Interviewer: The target is asparaginyl-tRNA synthetase from Gammaproteobacteria, possibly just one domain: MSVVPVADVLQGRVAVDSEVTVRGWVRTRRDSKAGISFLAVYDGSCFDPVQAVINNSLPNYNEDVLRLTTGCSVIVTGKVVASPGQGQSFEIQATTVEVTGWVEDPDNLSDGGKTPQYRISA

The starting nanobody is: EVQLLESGGGEVQPGGSLRLSCAASGFTLSNYIMSWYRQAPGKQREWVSTIISAGIKFYAESVKGRFTISRDNAKNTLYLQMSSLRAEDTAVYYCAKEDIRTYTGDADSEIYWGQGTLVTVKP

This is the structural model for those sequences.
């Protein structure tokens, strides 16, 4: 297990099938009706986020993963896989997703704030 | 114009094997989330297995180790190899295409279904 920059994954500096950890913020989350989510995670090491592929077998899928929004901070551990397409690209098949900071629901008018709020979990 | 044509169903004894096929037309199968679902009599349609564009495969716990999803991109065809079949695997099996790509923006996903192929595992 090693923590690596997102750039190292995207540039192919991490061997396919190795397990890595990335730390960063959620840019987007897309959910498949098959119980699979695609989480775009960035950490400032490069322009593009890395995609983490997460399936509903994770114990915290419903309680955590499906609640992630832009700006939440996360630690993702998983296996690096090649993602076929134009040019070489890489993704992470996630084995764990830990939320280290939550952003308040932007539709919640209780505080009126525009600044993301983080919730530190144990 | 999107079409999904399943085949390969039939009757089989417990412990037997079948391979289901889904010939896709009107789109490039490897660009999409492709799944198998099944619906037993009197039950809701349930997810069985998925292969995503990157080739990562997912299985329902009830079929893990017995079923293998695969695709042949040259033939634009999705497969489900079923082995160690049990009576509870009896169902109509559906091929499904989901219209979410890795980098799609705000669009809601839609599922396109085939007509289904019946698998009967005799008691």
């Amino acid at each position: 297990m090693s923590v690596v920059p997102v750039a190292d994954v995207l540039q192919g500096r991490v061997a396919v099938d190795s397990e890595v950890t990335v730390r960063g913020w959620v840019r987007t989350r897309r959910d498949s009706k098959a119980g699979i989510s695609f989480l775009a995670v960035y950490d400032g090491s490069c322009f593009d986020p890395v995609q983490a592929v997460i399936n509903n077998s994770l114990p915290n899928y419903n309680e955590d993963v499906l609640r992630l929004t832009t700006g939440c901070s996360v630690i993702v551990t998983g296996k690096v896989v090649a993602s076929p397409g134009q040019g070489q690209s890489f993704e992470i098949q996630a084995t764990t997703v830990e939320v280290t900071g939550w952003v308040e629901d932007p539709d919640n008018l209780s505080d009126g704030g525009k600044t993301p709020q983080y919730r530190i979990s144990a | 114009e999107v079409q999904l044509l399943e085949s390969g169903g039939g009757e089989v004894q417990p412990g037997g094997s079948l391979r289901l096929s889904c010939a896709a037309s009107g789109f490039t199968l490897s660009n999409y989330i492709m799944s198998w679902y099944r619906q037993a009599p009197g039950k809701q349609r349930e997810w069985v297995s998925t292969i995503i564009s990157a080739g990562i495969k997912f299985y329902a716990e009830s079929v893990k180790g017995r079923f293998t999803i695969s695709r042949d991109n040259a033939k634009n065809t999705l497969y489900l190899q079923m082995s160690s079949l049990r009576a509870e695997d009896t169902a109509v099996y559906y091929c499904a295409k989901e219209d979410i790509r890795t980098y799609t923006g705000d669009a809601d996903s839609e599922i396109y279904w085939g007509q289904g192929t019946l698998v009967t595992v005799k008691p």

Designer: All structures and binding changes here are computed predictions, unconfirmed by measurement.

Interviewer: Numbering each chain sequentially, is the binder mutation Thr50Ile likely to reinforce the interaction?

Designer: No, it is predicted to undermine it severely. Thr50, in CDR2, rests against the target's Ile36, and with isoleucine no reliable complex emerges. The site may need threonine's smaller size or its hydroxyl. The starting design remains the parent.

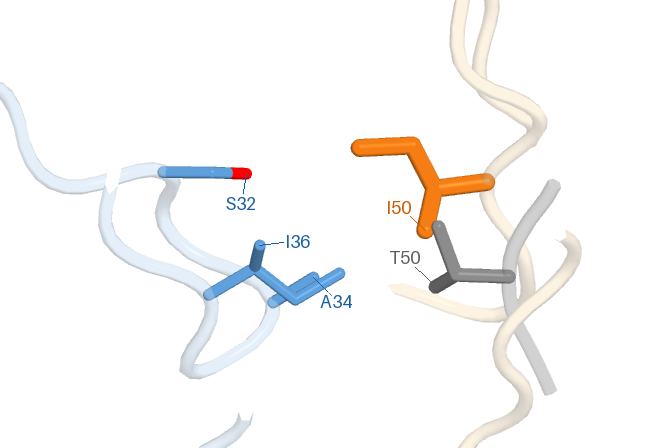
Thr50Ile, with the old side chain gray, the new one orange, and target Ser32, Ala34 and Ile36 blue. Only one of the repeated predictions is pictured each time, with dashes for its possible hydrogen bonds; a bond that most other predictions lack is treated as absent in the text.

Interviewer: Is complex formation favoured or disfavoured by Thr102Asp, in CDR3?

Designer: Neither, by prediction. Neither side chain holds a steady target contact, and although binder Tyr103 now meets target Gln51, the parent stays.

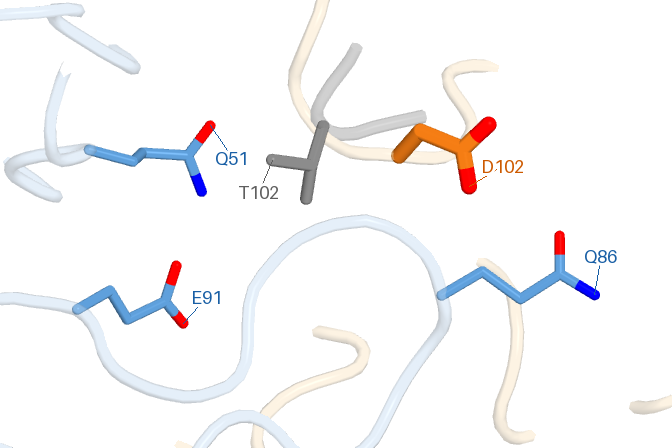
Thr102Asp, with target Gln51, Gln86 and Glu91.

Interviewer: If Ile100Leu + Thr102Glu were the only difference from the parent, would binding remain the same?

Designer: No, predicted binding increases, and this becomes the parent. In CDR3, Ile100 only grazes target Asp31 and Ser32, whereas Leu100 settles against Arg30 and Ser32. Glu102 brushes Arg30 and may add charge attraction, so either mutation could be responsible.

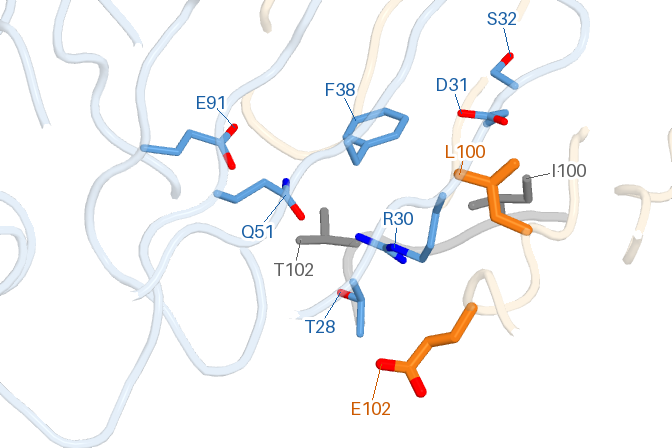
Ile100Leu + Thr102Glu, with target Arg30, Asp31 and Ser32.

Interviewer: Is Leu100Tyr likely to reinforce the interaction?

Designer: No, it is expected to undermine it. Tyrosine keeps target Arg30 but trades Ser32 for Phe38, and binder Glu98 loses its hydrogen bond to Ser32. The larger ring may disturb the loop's fit. Leucine stays.

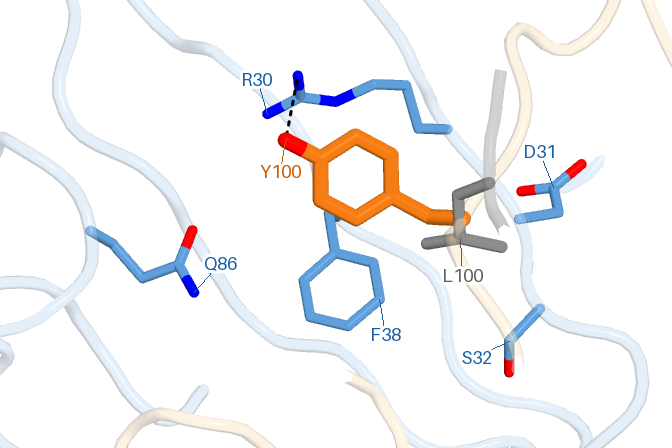
Leu100Tyr, with target Arg30, Ser32 and Phe38.

Interviewer: Does Ile33Val + Ser35Gly + Leu100Ser + Arg101Leu favour or disfavour the complex?

Designer: It disfavours it in the prediction and is dropped. In CDR1, Val33 still meets target Phe38, while Gly35 loses a faint contact with Ala34. Ser100 merely skims target Arg30, as position 101 does before and after, and binder Glu98 stops packing against target Lys33. Lost CDR3 packing is a plausible cause.

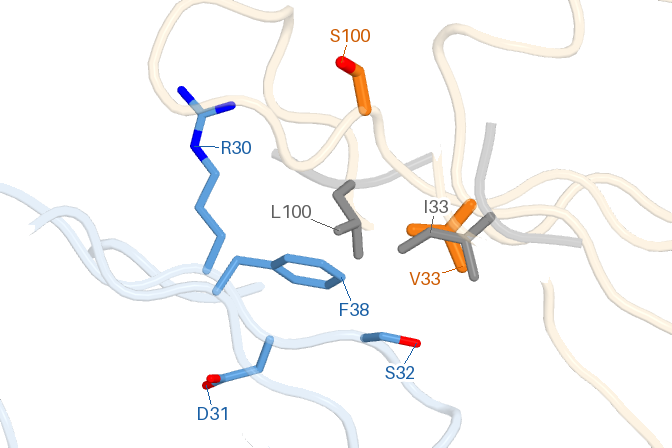
Ile33Val and Leu100Ser, with target Arg30, Ser32 and Phe38.

Interviewer: Would binding remain the same with Leu100Tyr + Glu102Gln?

Designer: No, computed binding decreases, so the parent stands. Tyr100 leaves target Arg30 and Ser32 for Phe38, and uncharged Gln102 only grazes Thr28, Arg29 and Arg30. This agrees with the result for tyrosine alone.

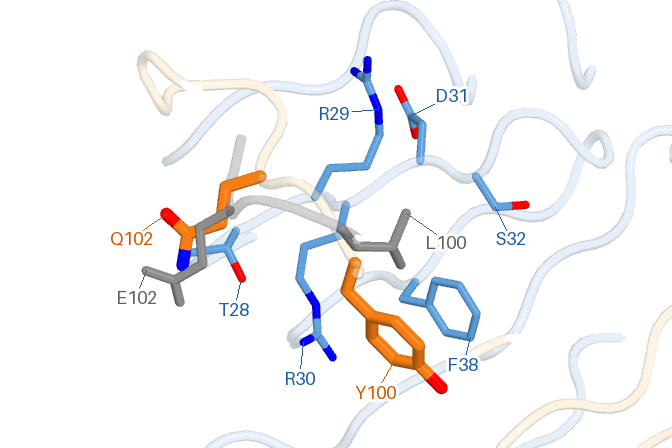
Leu100Tyr + Glu102Gln, with target Thr28, Arg29, Arg30 and Phe38.

Interviewer: Is the interaction likely to be reinforced by Ile52Arg + Ile56Asp, in CDR2?

Designer: No, it is predicted to be greatly undermined, and neither is kept. The isoleucines cover target Phe38, Val53, Val81 and Gln93. Arg52 keeps Val53 and forms a salt bridge with target Glu91, while Asp56 just hydrogen-bonds to Gln93. These polar links apparently cannot replace packing on a largely hydrophobic sheet.

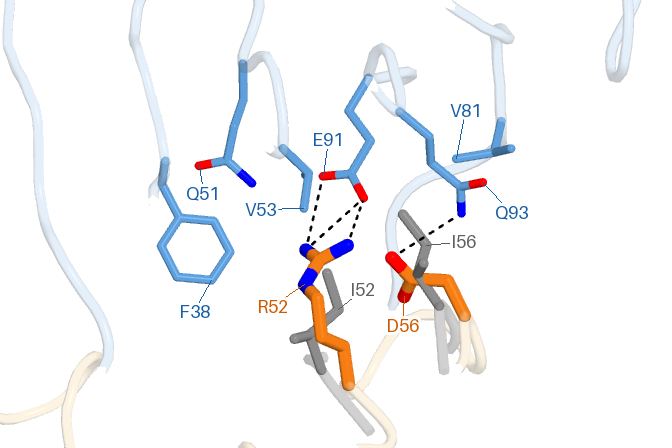
Ile52Arg + Ile56Asp, with target Phe38, Val53, Val81, Glu91 and Gln93.

Interviewer: Is complex formation favoured or disfavoured by Ala54Ser?

Designer: Favoured, by prediction, and it joins the parent. This CDR2 residue keeps its contact with target Ser83 and adds a hydrogen bond to Glu91. A small hydroxyl seems to gain a polar partner without sacrificing packing.

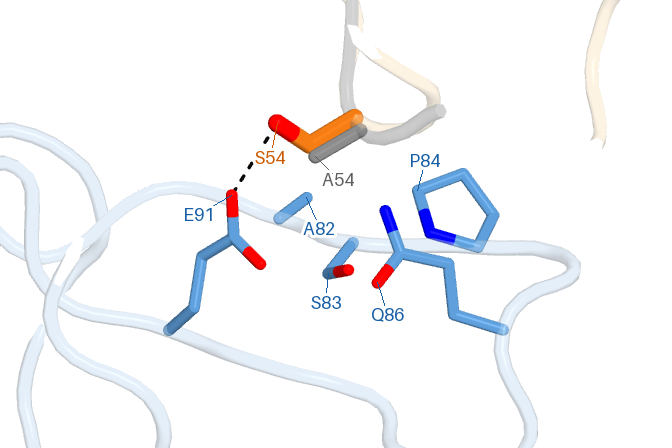
Ala54Ser, with target Ser83, Pro84 and Glu91.

Interviewer: With Ile33Leu + Arg101Pro + Ala107Gly + Glu110Ile, would binding stay the same?

Designer: No, modelled binding increases, and all four carry forward. Leu33 retains target Phe38. Pro101 only brushes target Arg30, where Arg101 has a backbone hydrogen bond, and positions 107 and 110 still lack steady contacts. The binder shifts, and its Thr104 now lies against target Arg29 and hydrogen-bonds to that backbone. This may explain the gain, but no single mutation can be credited.

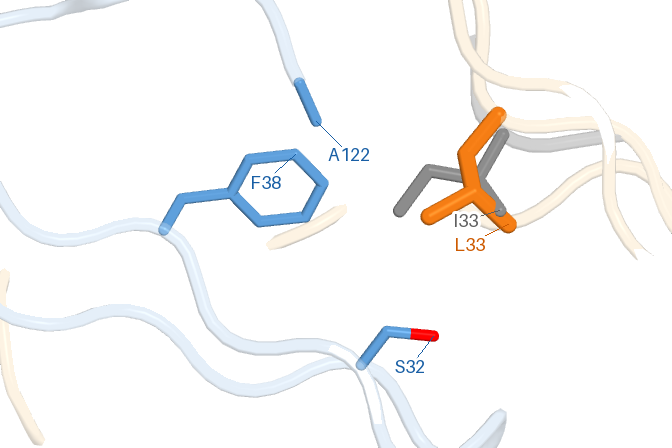
Ile33Leu, with target Ser32, Phe38 and Ala122.

Interviewer: Is Leu33Phe + Ile111Tyr likely to reinforce the interaction?

Designer: No, the prediction is far worse, so both are dropped. Leu33 meets target Phe38 and CDR3's Ile111 meets target Lys33, but the variant cannot be placed with confidence. Either ring might crowd the interface.

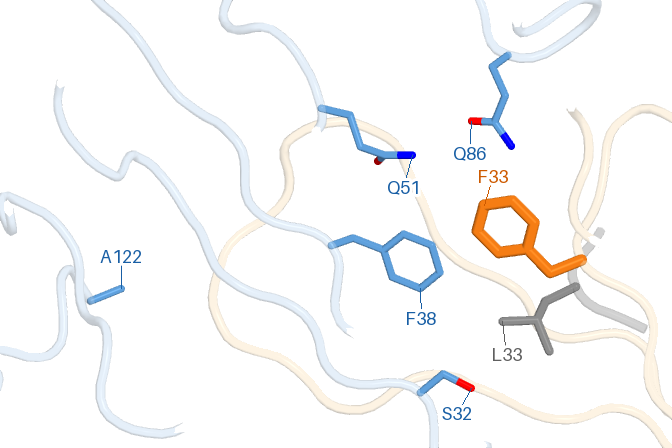
Leu33Phe, with target Ser32, Phe38 and Gln51.

Interviewer: Does Ser53Pro + Gly105Arg + Asp106Gly + Ile110Lys favour or disfavour the complex?

Designer: Neither; predicted formation is about unchanged, and the parent stays. Pro53 loses a light touch on target Pro84, Arg105 grazes target Asn108 and Arg119, and positions 106 and 110 remain unengaged. Binder Thr104 also loses its packing against Arg29. This round's positions look peripheral.

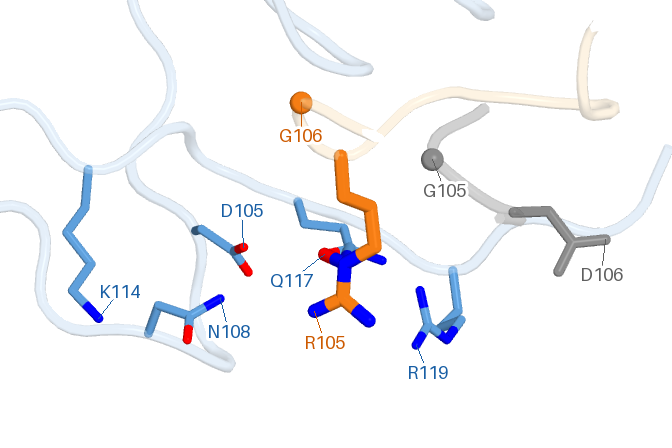
Gly105Arg and Asp106Gly, with target Asn108 and Arg119.

Interviewer: If Ile52Arg + Phe58Tyr were the only difference, would binding hold steady?

Designer: No, it is predicted to fall sharply, and the pair is discarded. Arg52 keeps target Phe38 and Val53 and pairs with Glu91, but Tyr58 holds only Ile36, losing Val53 and Asn55. The binder shifts: its Ser54 trades Ser83 for Pro84 and loses the Glu91 bond, and its Ile56 leaves Val53. Arginine may be competing with serine for Glu91.

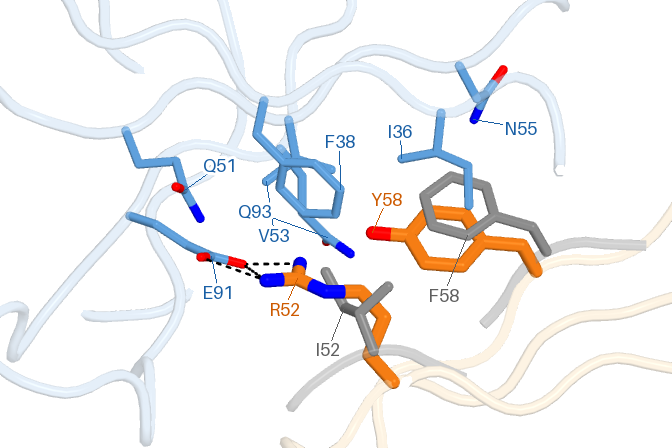
Ile52Arg + Phe58Tyr, with target Ile36, Phe38, Val53, Asn55 and Glu91.

Interviewer: Is Thr50Val + Ile56Leu + Leu100Tyr + Thr104Gln likely to reinforce the interaction?

Designer: No, it is expected to weaken it greatly, so none is kept. The binder moves, Val50 swaps target Ile36 for Ala34, and Gln104 loses the hold on Arg29. Leu56 keeps the same partners, while Tyr100 exchanges target Ser32 for Asp31. Several losses may add up.

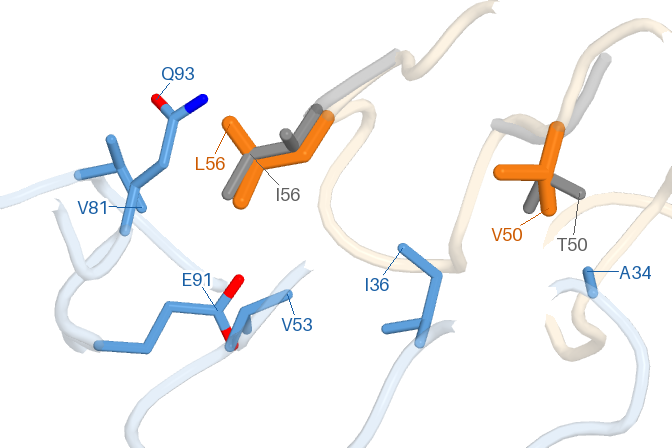
Thr50Val and Ile56Leu, with target Ala34, Ile36, Val53 and Val81.

Interviewer: Is complex formation favoured or disfavoured by Phe58Asp + Gly105Arg?

Designer: Disfavoured, as modelled, and the parent stands. Phe58 covers target Ile36, Val53 and Asn55, while aspartate offers only a hydrogen bond to Asn55. Binder Thr50 slips from Ile36 to Ala34, and binder Ile56 loses Val81. Position 105 has no steady contact, making the missing ring the likelier cause.

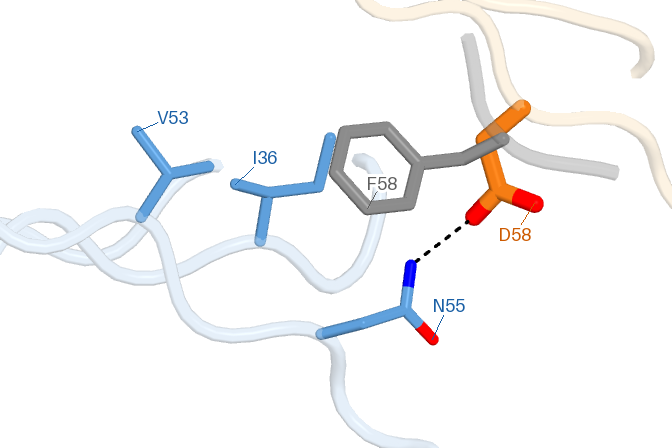
Phe58Asp, with target Ile36, Val53 and Asn55.

Interviewer: Would binding remain the same with Leu33His + Gly105Glu?

Designer: No, predicted binding decreases, and both are dropped. His33 still meets target Phe38 and position 105 stays unengaged, so the contacts don't explain it. Polar histidine may suit that ring less well.

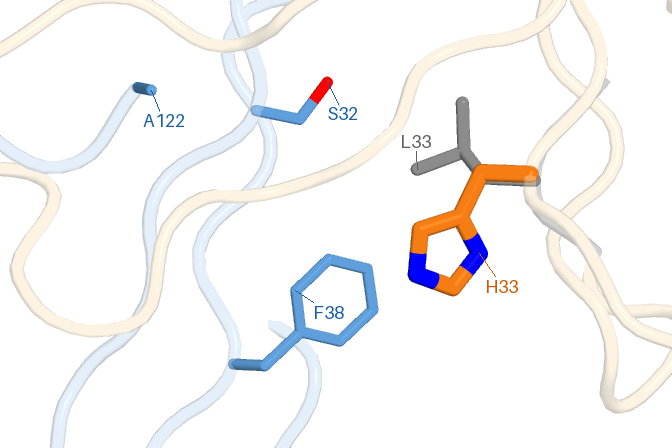
Leu33His, with target Ser32, Phe38 and Ala122.

Interviewer: Is Leu33Trp + Ser54Gln + Ile56Tyr + Glu102Ser likely to reinforce the interaction?

Designer: No, it is predicted to undermine it severely, with no dependable binding arrangement. Glu102 has no steady contact in the parent, but the other mutations enlarge side chains already fitted against target Phe38, Ser83, Glu91 and the Val53 patch. Crowding is plausible, and the parent stays.

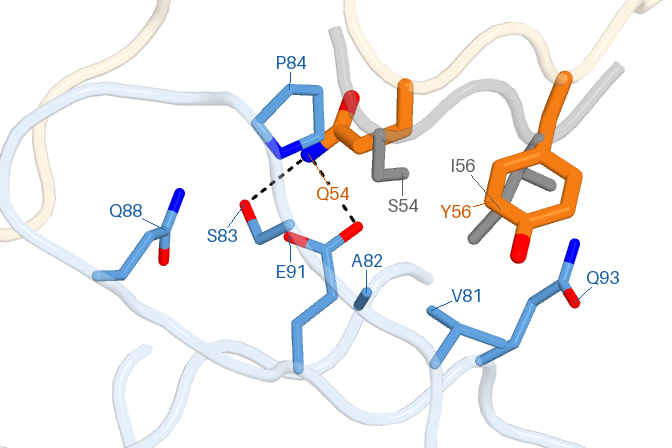
Ser54Gln and Ile56Tyr, with target Val81, Ser83, Glu91 and Gln93.

Interviewer: Which design is best overall?

Designer: The one carrying Ile33Leu + Ala54Ser + Ile100Leu + Arg101Pro + Thr102Glu + Ala107Gly + Glu110Ile. It is predicted to be far better than the start, with a confidently modelled interface: EVQLLESGGGEVQPGGSLRLSCAASGFTLSNYLMSWYRQAPGKQREWVSTIISSGIKFYAESVKGRFTISRDNAKNTLYLQMSSLRAEDTAVYYCAKEDLPEYTGDGDSIIYWGQGTLVTVKP

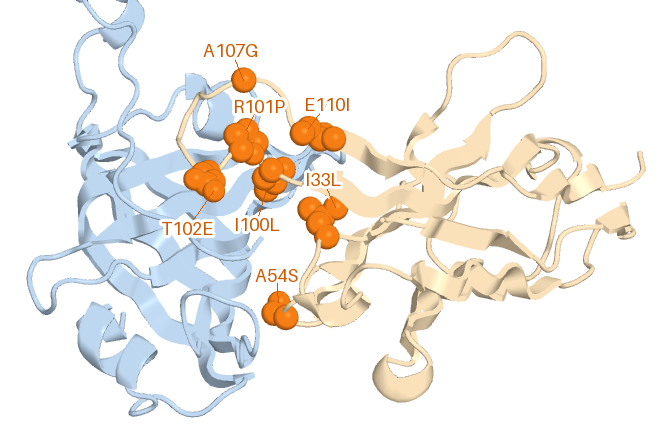
The final complex, with the target pale blue, the binder pale orange and mutated side chains as orange spheres.

Interviewer: What does this target want from a binder?

Designer: The predictions favour hydrophobic cover for its strands: binder Leu33, Ile52, Ile56 and Phe58, with the small Thr50, over target Ile36, Phe38, Val53 and Val81. Leucine at binder position 100 fits against Arg30, Ser32 and Phe38, while binder Trp47 and Ile111 meet the target's loop residues Ala34 and Lys33.

Around that packing, they favour hydrogen bonds from binder Ser54 to Glu91, from Glu98 to Ser32 and the Lys33 backbone, and from Thr104 to the Arg29 backbone. Only Ser54's benefit is isolated.

They argue against isoleucine at binder position 50 and tyrosine at 100. Combined mutations also suggest avoiding aromatic rings at 33 and charges at 52, 56 or 58, even where a charge gains a salt bridge or hydrogen bond.